Client: The target is the HIRAN domain-containing protein from Azonexaceae, and the binder is a nanobody.

Target sequence: MPELAFFILRCALAGSQYHALAEVGAEMAAGDRLELQREATNRHDPEAVAVLWRGQRIGYLPRTLNRPLAEALDEGIALHARITSLHLAATPWQRLELTVYAAL

Starting nanobody sequence: EVQLVESGGGLVQPGGSLRLSCTASGMSSLIIEMGWYRQAPGNQRELAATIKVDGSITYADSVKGRFTISRDKNTVYLQMNSLKPEDTAVYYCHLFRITRSQEREDYWGQGTQVTVSS

Folding the sequences together gives this model.
Amino acid sequence: MPELAFFILRCALAGSQYHALAEVGAEMAAGDRLELQREATNRHDPEAVAVLWRGQRIGYLPRTLNRPLAEALDEGIALHARITSLHLAATPWQRLELTVYAAL
Amino acid sequence: EVQLVESGGGLVQPGGSLRLSCTASGMSSLIIEMGWYRQAPGNQRELAATIKVDGSITYADSVKGRFTISRDKNTVYLQMNSLKPEDTAVYYCHLFRITRSQEREDYWGQGTQVTVSS
Repeated sequence: MPELAFFILRCALAGSQYHALAEVGAEMAAGDRLELQREATNRHDPEAVAVLWRGQRIGYLPRTLNRPLAEALDEGIALHARITSLHLAATPWQRLELTVYAAL
Repeated sequence: EVQLVESGGGLVQPGGSLRLSCTASGMSSLIIEMGWYRQAPGNQRELAATIKVDGSITYADSVKGRFTISRDKNTVYLQMNSLKPEDTAVYYCHLFRITRSQEREDYWGQGTQVTVSS
């Protein structure tokens, strides 16, 4: 059945240079589904939200945007994302744009 | 229970300034958009300004350059400068969120009167 979704925001993937994006990026495409995983135990950012493609961490939501989404995930609100654009040859902060949705 | 508490309205001379504030209490989680709508007597309620969870801002053309919206967590502010008689209206705080049951809910304040008159 088609999944209804509410648009929340669009942002660049953060931290991609430190995670699996370089290894799996050739298999990825715009429109691919991304999972958002709350990392409440992250010692560097207690509001961290990891971004996964097929179970592999490719980066994080930007720290400037992540707090309301982290709080939503902690409350059990279902969120996901999709790849909006992908430019693997660009500088790290320009490689992947994603759009976050709330499932309806 | 969610409550919106508005303040800052009043009577001011043309060219004056007012600052409205609105605090959402009893609410956690994903407030997508907060803002201000206004309604003059005999008119429909109209957008004045909104600010989204990603920080993006929208202004009505009639207030651009004179009004500034800002947000600090669950509080939204509207700085109104260079006020004109046509800004006279009841100003309503508005927000919407996505609930834990994945539904959109909209909330409105009771309204605060702004009167711009000699």

Every structure and every binding effect discussed here is computed, and none of it has been measured in a laboratory.

Client: The first trial makes two mutations in CDR1 of the nanobody, Ser29→Thr and Leu30→Ser, counting residues straight along each chain. What happens?

Consultant: Together they are predicted to impair binding by a large margin, so the starting sequence remains the working design. There, binder Leu30 lies against Ile8, Pro68 and Ala72 of the target, while the backbone of Ser29 hydrogen-bonds to target Glu75. With both mutations, the model finds no placement it can trust. Serine is small and polar, so it probably covers that greasy patch poorly, though the pair cannot be separated.

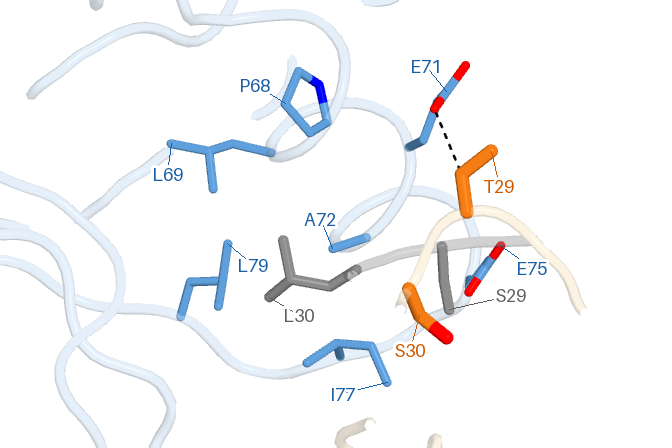
Ser29→Thr and Leu30→Ser, with the old side chains in gray, the new ones in orange and target residues, including Pro68, Ala72 and Glu75, in blue. These views use one predicted model apiece and draw its polar contacts as dashes; the text goes by what most predictions agree on, which may be fewer bonds.

Client: Next is a single mutation in CDR3, Ile98→Leu. How does it do?

Consultant: It is predicted to weaken binding, and the working design stays unchanged. Ile98 sits against target Phe6 and Ala102, on neighboring strands. The leucine version has no dependable pose, so its contacts can't be read. The two side chains are equally greasy and equal in size, which leaves their different branching as a possible reason.

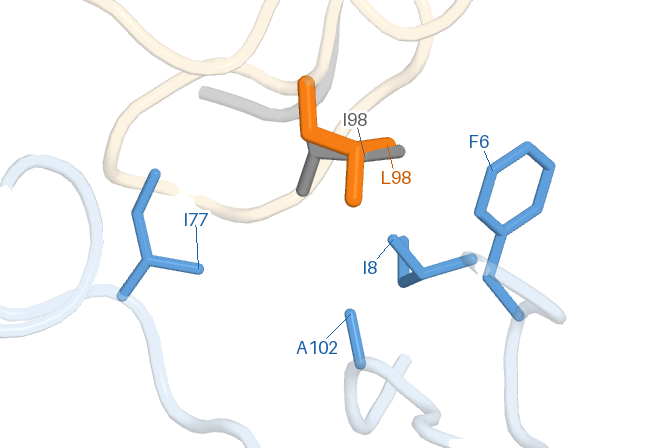
Ile98→Leu, drawn with target residues Phe6, Ile8, Ile77 and Ala102.

Client: The third trial combines Ser29→Gly in CDR1 with Val53→Asn in CDR2. Does the pair help?

Consultant: No, it is predicted to diminish binding, and neither mutation is kept. Val53 touches target Pro68 in the working design, and Ser29 offers its backbone to Glu75. The changed binder isn't placed reliably. Asparagine is polar, a likely poor match for proline, but the glycine may share the blame.

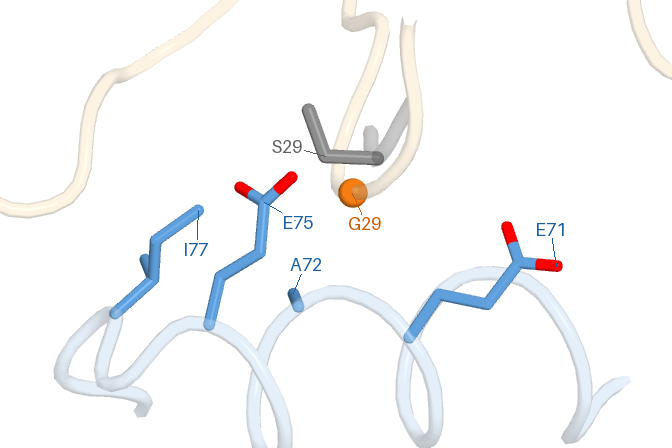
Ser29→Gly, drawn with target residues Glu71, Ala72, Glu75 and Ile77.

Client: Now Leu30→Met in CDR1 and Arg100→His in CDR3. What is the outcome?

Consultant: Binding is predicted to weaken greatly, so the working design carries on as before. Leu30 covers Ile8, Pro68 and Ala72. Arg100 lies along target Glu75 and its side chain hydrogen-bonds to that residue's backbone. No trustworthy pose shows what replaces these contacts. Methionine is still greasy, so the loss of arginine's length and full charge may matter, but the trial can't tell the two apart.

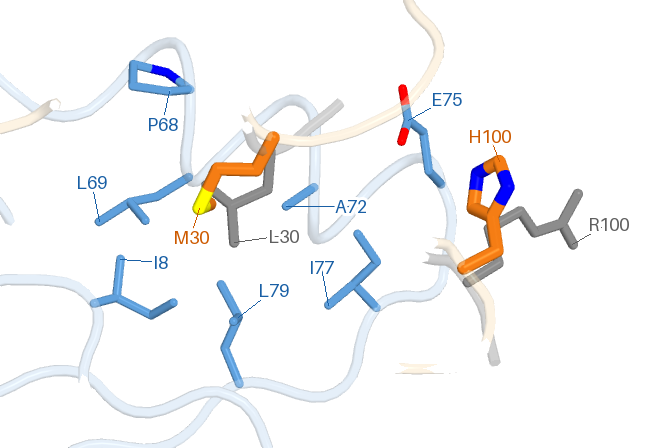
Leu30→Met and Arg100→His, drawn with target residues including Ile8, Pro68, Ala72 and Glu75.

Client: Ser29→Arg and Ile98→Met come next, one in CDR1 and one in CDR3. Better or worse?

Consultant: Much worse: the pair is predicted to impair binding strongly, and the working design holds. Ser29 had its backbone bond to Glu75, and Ile98 its contacts with Phe6 and Ala102. The model can't settle the new binder on the target. Both replacements are longer than the residues they displace, so crowding is a reasonable guess, with no way to say at which position.

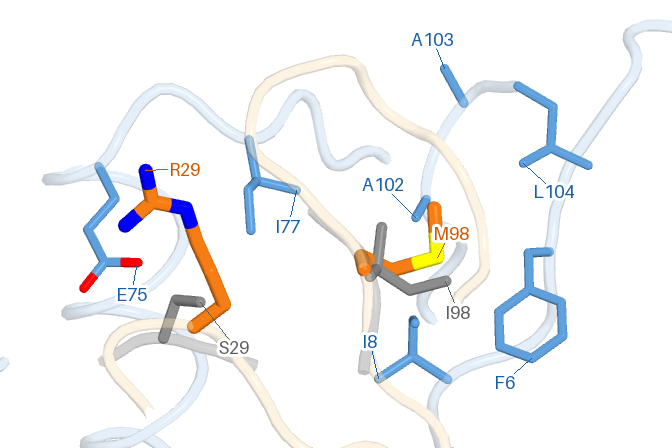
Ser29→Arg and Ile98→Met, drawn with target residues including Phe6, Glu75, Ile77 and Ala102.

Client: What about shortening two side chains at once, Leu30→Ala in CDR1 and Val53→Ser in CDR2?

Consultant: That is predicted to diminish binding by a wide margin, and both mutations are dropped. In the working design Leu30 and Val53 both rest on target Pro68, with Leu30 also reaching Ile8 and Ala72. The new pose is too uncertain to read. Less greasy surface over the proline is the likely cost, shared between the two positions in unknown proportion.

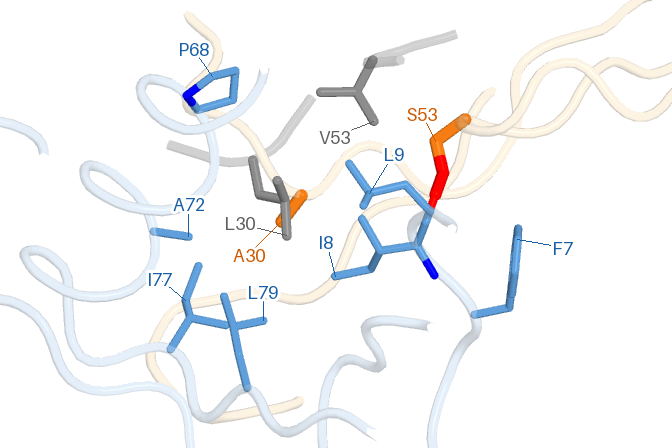
Leu30→Ala and Val53→Ser, drawn with target residues including Ile8, Leu9, Pro68 and Ala72.

Client: The next trial has Ser28→Gly in CDR1 and Ile98→Val in CDR3. How does the pair fare?

Consultant: It is predicted to impair binding, so nothing is carried forward. Ser28 only grazes Glu75, whereas Ile98 makes firmer contact with Phe6 and Ala102. The modelled complex is again unreliable. Valine is a slightly smaller isoleucine and may fill the space less well, but the glycine could also contribute.

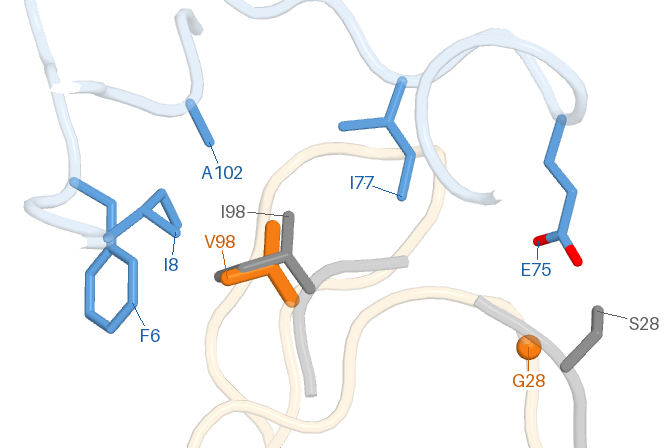
Ser28→Gly and Ile98→Val, drawn with target residues including Phe6, Glu75, Ile77 and Ala102.

Client: Asp54→Glu in CDR2 and Arg104→Tyr in CDR3 are tried together. What do the predictions say?

Consultant: They are predicted to weaken binding, and the working design is retained. Asp54 lies against target Leu9, while Arg104 makes only marginal contact with Phe6. There is no firm pose for the pair. Glutamate keeps the charge but is longer, which may disturb the fit near Leu9. Tyrosine's part remains unknown.

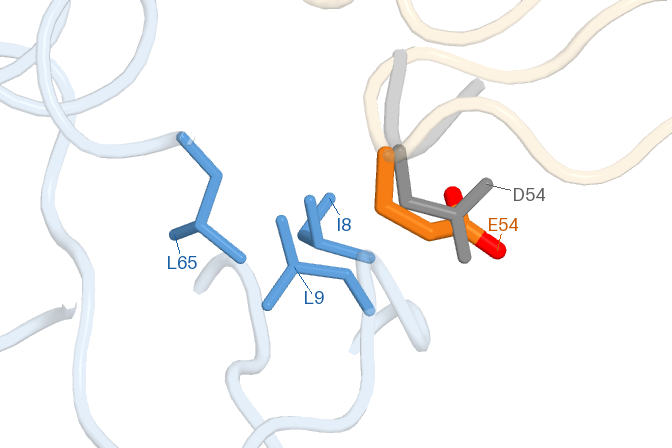
Asp54→Glu, drawn with target residues Ile8, Leu9 and Leu65.

Client: Then Leu30→Glu in CDR1, on its own. What does that do?

Consultant: This mutation is predicted to impair binding severely, and the working design keeps its leucine. Leu30 covers Ile8, Pro68 and Ala72, and here nothing else changes, so the loss belongs to this position. No reliable pose emerges. A negative charge is probably costly on such a greasy surface.

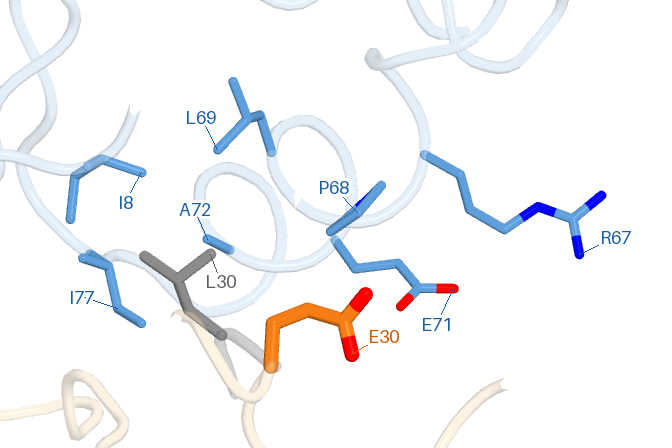
Leu30→Glu, drawn with target residues including Ile8, Pro68, Glu71 and Ala72.

Client: Lys52→Tyr in CDR2 is paired with Arg104→Leu in CDR3. What is the result?

Consultant: The pair is predicted to improve binding, and both mutations enter the working design. Lys52 had no lasting contact with the target. Tyr52 lies against target Ile8, and its side chain hydrogen-bonds to that residue's backbone. Binder Leu104 now covers target Phe6 and the target's own Leu104, where arginine made only marginal contact. Binder Leu30 shifts from Ile8 to Leu69, and Arg100 no longer rests on Glu75. Two charged side chains giving way to greasier ones plausibly suits this surface, but the credit can't be divided.

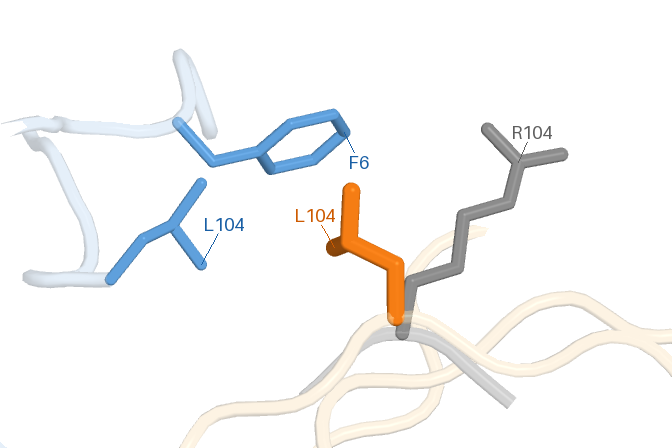
Arg104→Leu, drawn with target residues Phe6 and Leu104.

Client: On that new working design, CDR1 receives Ser28→Ala and Ile32→Met. Do they help?

Consultant: They are predicted to diminish binding, so neither is kept. Residue 28 brushes Glu75 before and after. Ile32 touches both Phe6 and Ile8, while Met32 keeps only Ile8. Elsewhere, Ile98 loses Ala102, Gln102 loses Ala78, and the framework's Lys73 moves against target Arg67, a residue of like charge. Methionine's longer, unbranched shape may fit less well, though the alanine is not ruled out.

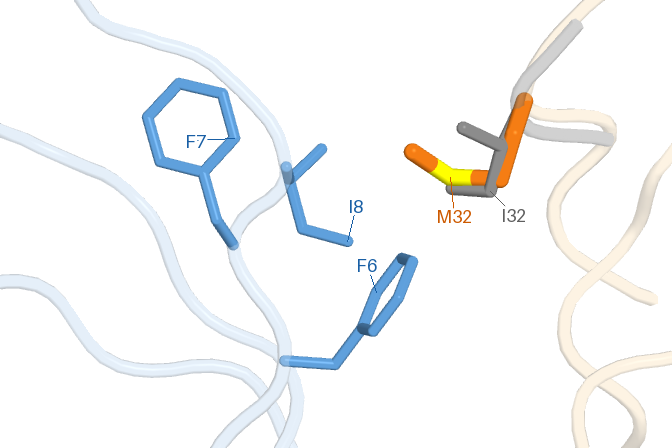
Ile32→Met, drawn with target residues Phe6, Phe7 and Ile8.

Client: Ile98→Leu returns, this time alongside Tyr52 and Leu104. Same answer as before?

Consultant: No, here it is predicted to strengthen binding, and Leu98 joins the working design. Isoleucine touched Phe6 and Ala102; leucine keeps Ala102 and trades Phe6 for target Ile77. The side chain is as greasy as before, so the gain probably comes from shape. Only the surrounding binder sequence differs from the earlier attempt, which suggests that the best residue at 98 depends on its neighbors. The contacts don't show how.

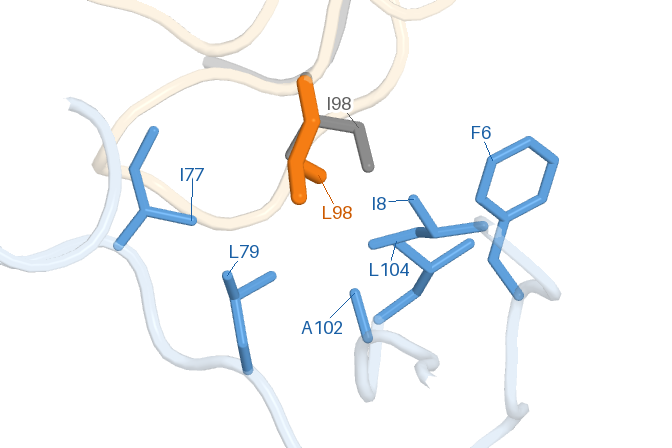
Ile98→Leu in the design carrying Tyr52 and Leu104, drawn with target residues including Phe6, Ile77 and Ala102.

Client: Phe96→Ala, also in CDR3, is tested alone. What follows?

Consultant: A large loss: the mutation is predicted to weaken binding badly, and Phe96 stays. Its ring lies against target Phe6, and alanine makes no lasting contact there. The damage spreads, as Ile32 and Tyr52 both come away from Ile8 and Leu98 leaves Ile77. Removing a large aromatic side chain probably leaves a gap that the rest of the interface can't absorb.

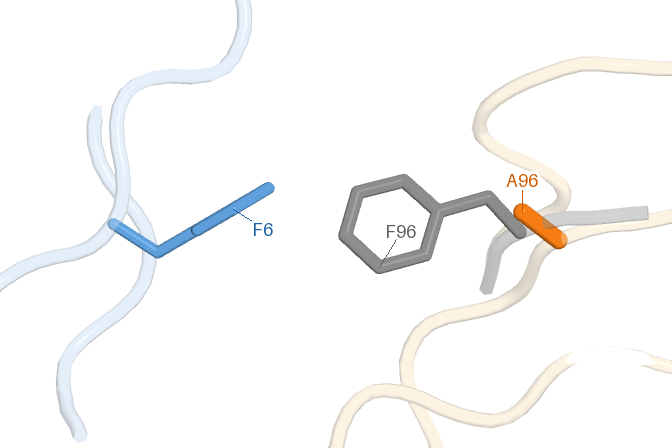
Phe96→Ala, drawn with target residue Phe6.

Client: Ser28→Thr in CDR1 and Ser101→Arg in CDR3 come as a pair. How do they do?

Consultant: They are predicted to boost binding, and both go into the working design. The contacts don't explain why. Ser28 had by now gained a hydrogen bond to Glu75, which Thr28 lacks, and the backbone of Ser29 gives up its own bond to the same residue. Position 101 has no lasting contact with the target either as serine or as arginine. The gain is best held as a prediction without a visible cause, belonging to the pair.

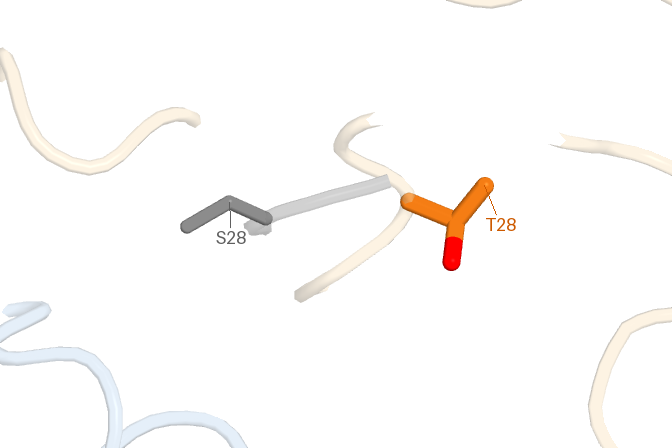
Ser28→Thr, with the old binder laid onto the new pose; no target residue is close enough to be drawn.

Client: Next, Phe96→Leu and Leu98→Lys, both in CDR3. What is predicted?

Consultant: The pair is predicted to impair binding by a large amount, and the working design is unaltered. Leu96 loses Phe6. Lys98 keeps Ala102, swaps Ile77 for Phe6 and hydrogen-bonds through its side chain to the backbone of Ala103. Ser29 also gains a bond to Glu75, and Gln102 reaches Ala103. Against that, Leu30 leaves Leu69, Ile32 leaves Ile8 and Gln102 leaves Ala78. The new polar contacts apparently don't repay the lost greasy ones, whichever mutation is more at fault.

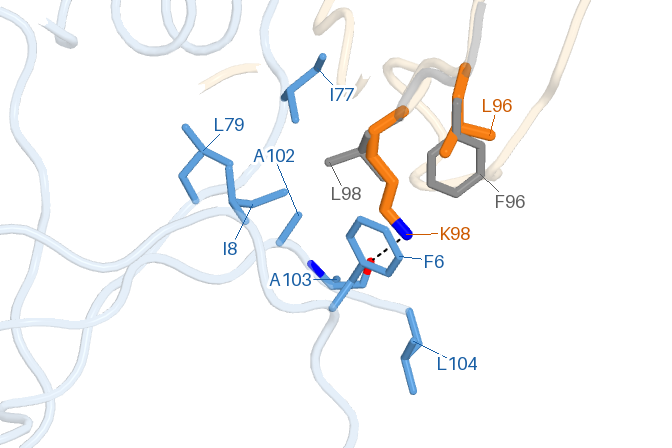
Phe96→Leu and Leu98→Lys, drawn with target residues including Phe6, Ile77, Ala102 and Ala103.

Client: Tyr52→Glu and Asp54→Ile change CDR2 twice. Does the loop tolerate it?

Consultant: Not according to the predictions: binding is expected to weaken greatly, and neither mutation is adopted. Glu52 loses both the contact with Ile8 and the bond to its backbone, and Ile32 comes off Ile8 too. Ile54 still rests on Leu9, as the aspartate did. A charged side chain without a ring is probably a poor stand-in for tyrosine here, although the isoleucine could add to the harm.

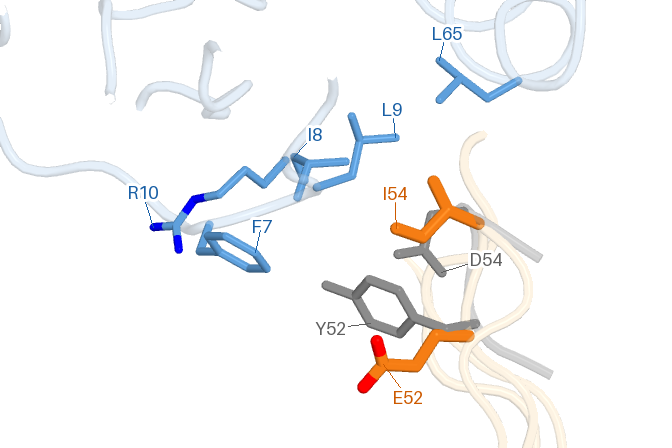
Tyr52→Glu and Asp54→Ile, drawn with target residues including Ile8, Leu9 and Leu65.

Client: Phe96→Ile is a lone mutation to another greasy residue. Is that enough?

Consultant: It isn't; the mutation is predicted to diminish binding severely, and the phenylalanine remains. Ile96 has no lasting contact with Phe6, and Ile32 again parts from Ile8. Arg100 gains a side-chain bond to the backbone of Glu75, without rescuing the prediction. Since isoleucine is greasy too, the aromatic ring itself seems to matter.

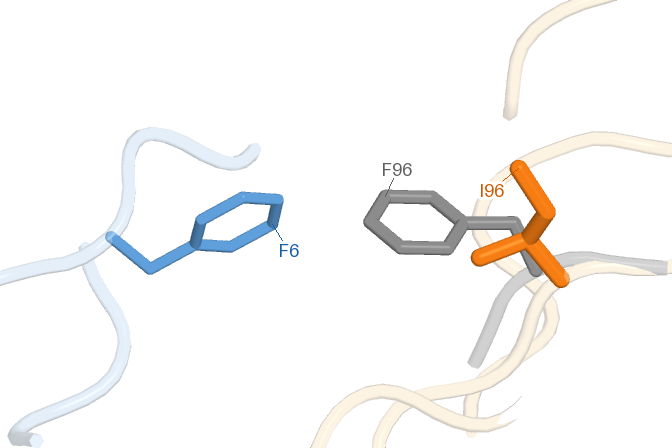
Phe96→Ile, drawn with target residue Phe6.

Client: Phe96→Trp keeps a ring and is tried with Leu98→Pro. Any better?

Consultant: Binding is predicted to suffer heavily, so the working design still stands. Trp96 does not hold on to Phe6, perhaps because it is bulkier. Pro98 keeps both Ile77 and Ala102. Gln102 loses its side-chain bonds to the backbones of Ala78 and Ala103, and Asp54 leaves Leu9. Binder Met27 settles on Glu75, and Ser29 gains Glu71 plus a bond to Glu75, evidently too little in return. The proline may be as much to blame as the tryptophan.

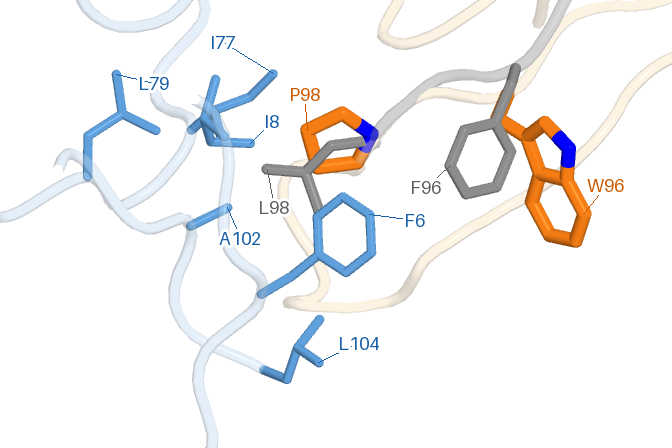
Phe96→Trp and Leu98→Pro, drawn with target residues including Phe6, Ile8, Ile77 and Ala102.

Client: Asp54→Pro in CDR2 goes with Arg100→Tyr in CDR3. What comes of it?

Consultant: The two are predicted to weaken binding by a wide margin, and the working design is kept. Pro54 holds Leu9 and adds target Leu65. Residue 100 only skims Glu75 and Ile77 in either form, with tyrosine also brushing Gly76. Ser29 gains a bond to Glu75. But Tyr52 loses its contact and its bond at Ile8, and Ile32 leaves Ile8 as well. Those losses probably outweigh the gains, though which mutation causes them is unclear.

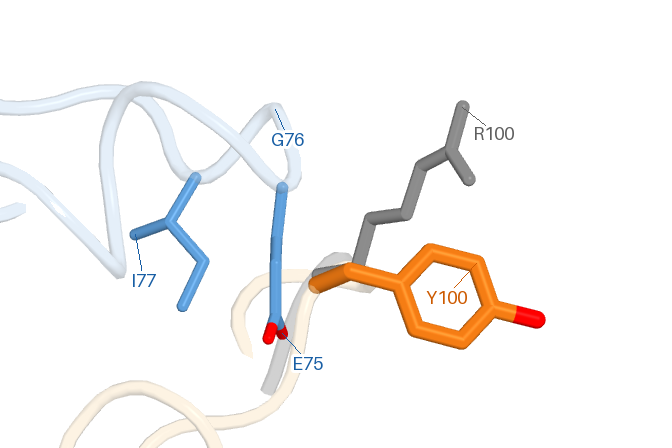
Arg100→Tyr, drawn with target residues Glu75, Gly76 and Ile77.

Client: Which design is the overall best, then?

Consultant: The one carrying Ser28→Thr, Lys52→Tyr, Ile98→Leu, Ser101→Arg and Arg104→Leu. It is predicted to bind far better than the starting nanobody, and its modelled interface is a confident one.

Final nanobody sequence: EVQLVESGGGLVQPGGSLRLSCTASGMTSLIIEMGWYRQAPGNQRELAATIYVDGSITYADSVKGRFTISRDKNTVYLQMNSLKPEDTAVYYCHLFRLTRRQELEDYWGQGTQVTVSS

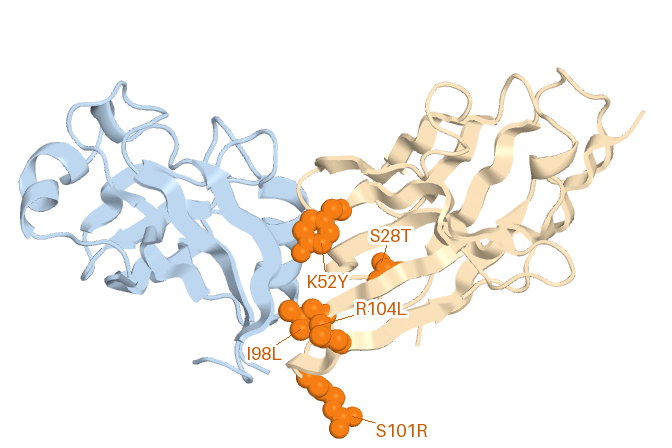
The whole final complex, with the target in pale blue, the binder in pale orange and the side chains that differ from the start as orange spheres.

Client: What does this target want from a binder?

Consultant: The predictions favor a mostly greasy surface laid over the target's strand residues Phe6 and Ile8, its helix residues Pro68, Leu69 and Ala72, and the loop residue Ile77.

Client: Which binder positions carry that?

Consultant: Phe96 has the clearest case. Alanine and isoleucine each fail badly alone, and leucine and tryptophan fail in company, so a phenylalanine ring against Phe6 is favored. Leu30 is next: glutamate alone is very harmful, and serine, alanine and methionine all do badly within pairs. Ile32 bridges Phe6 and Ile8, and its one replacement, methionine, does worse alongside another mutation.

Client: And the other loops?

Consultant: At 52, tyrosine is favored, for both its contact with Ile8 and its bond to the backbone there; lysine finds no hold, and glutamate loses it. Leucine at 104 suits the patch formed by Phe6 and the target's Leu104. Leucine at 98 is favored only once Tyr52 and Leu104 are present. Val53 fits Pro68, and polar replacements do worse, though never tested alone. Gln102 is worth keeping for its bonds to the backbones of Ala78 and Ala103, but it is never mutated.

Client: What should be avoided?

Consultant: Charged or small side chains at 30, and anything but phenylalanine at 96. Asp54 and Arg100 are best left alone, since every pair that changes them does worse, but neither is isolated. Bonds to Glu75 are a poor guide: several failing designs gain one, while the Thr28 and Arg101 pair loses them and still improves. That pair is worth keeping on the strength of the prediction, with its reason left open.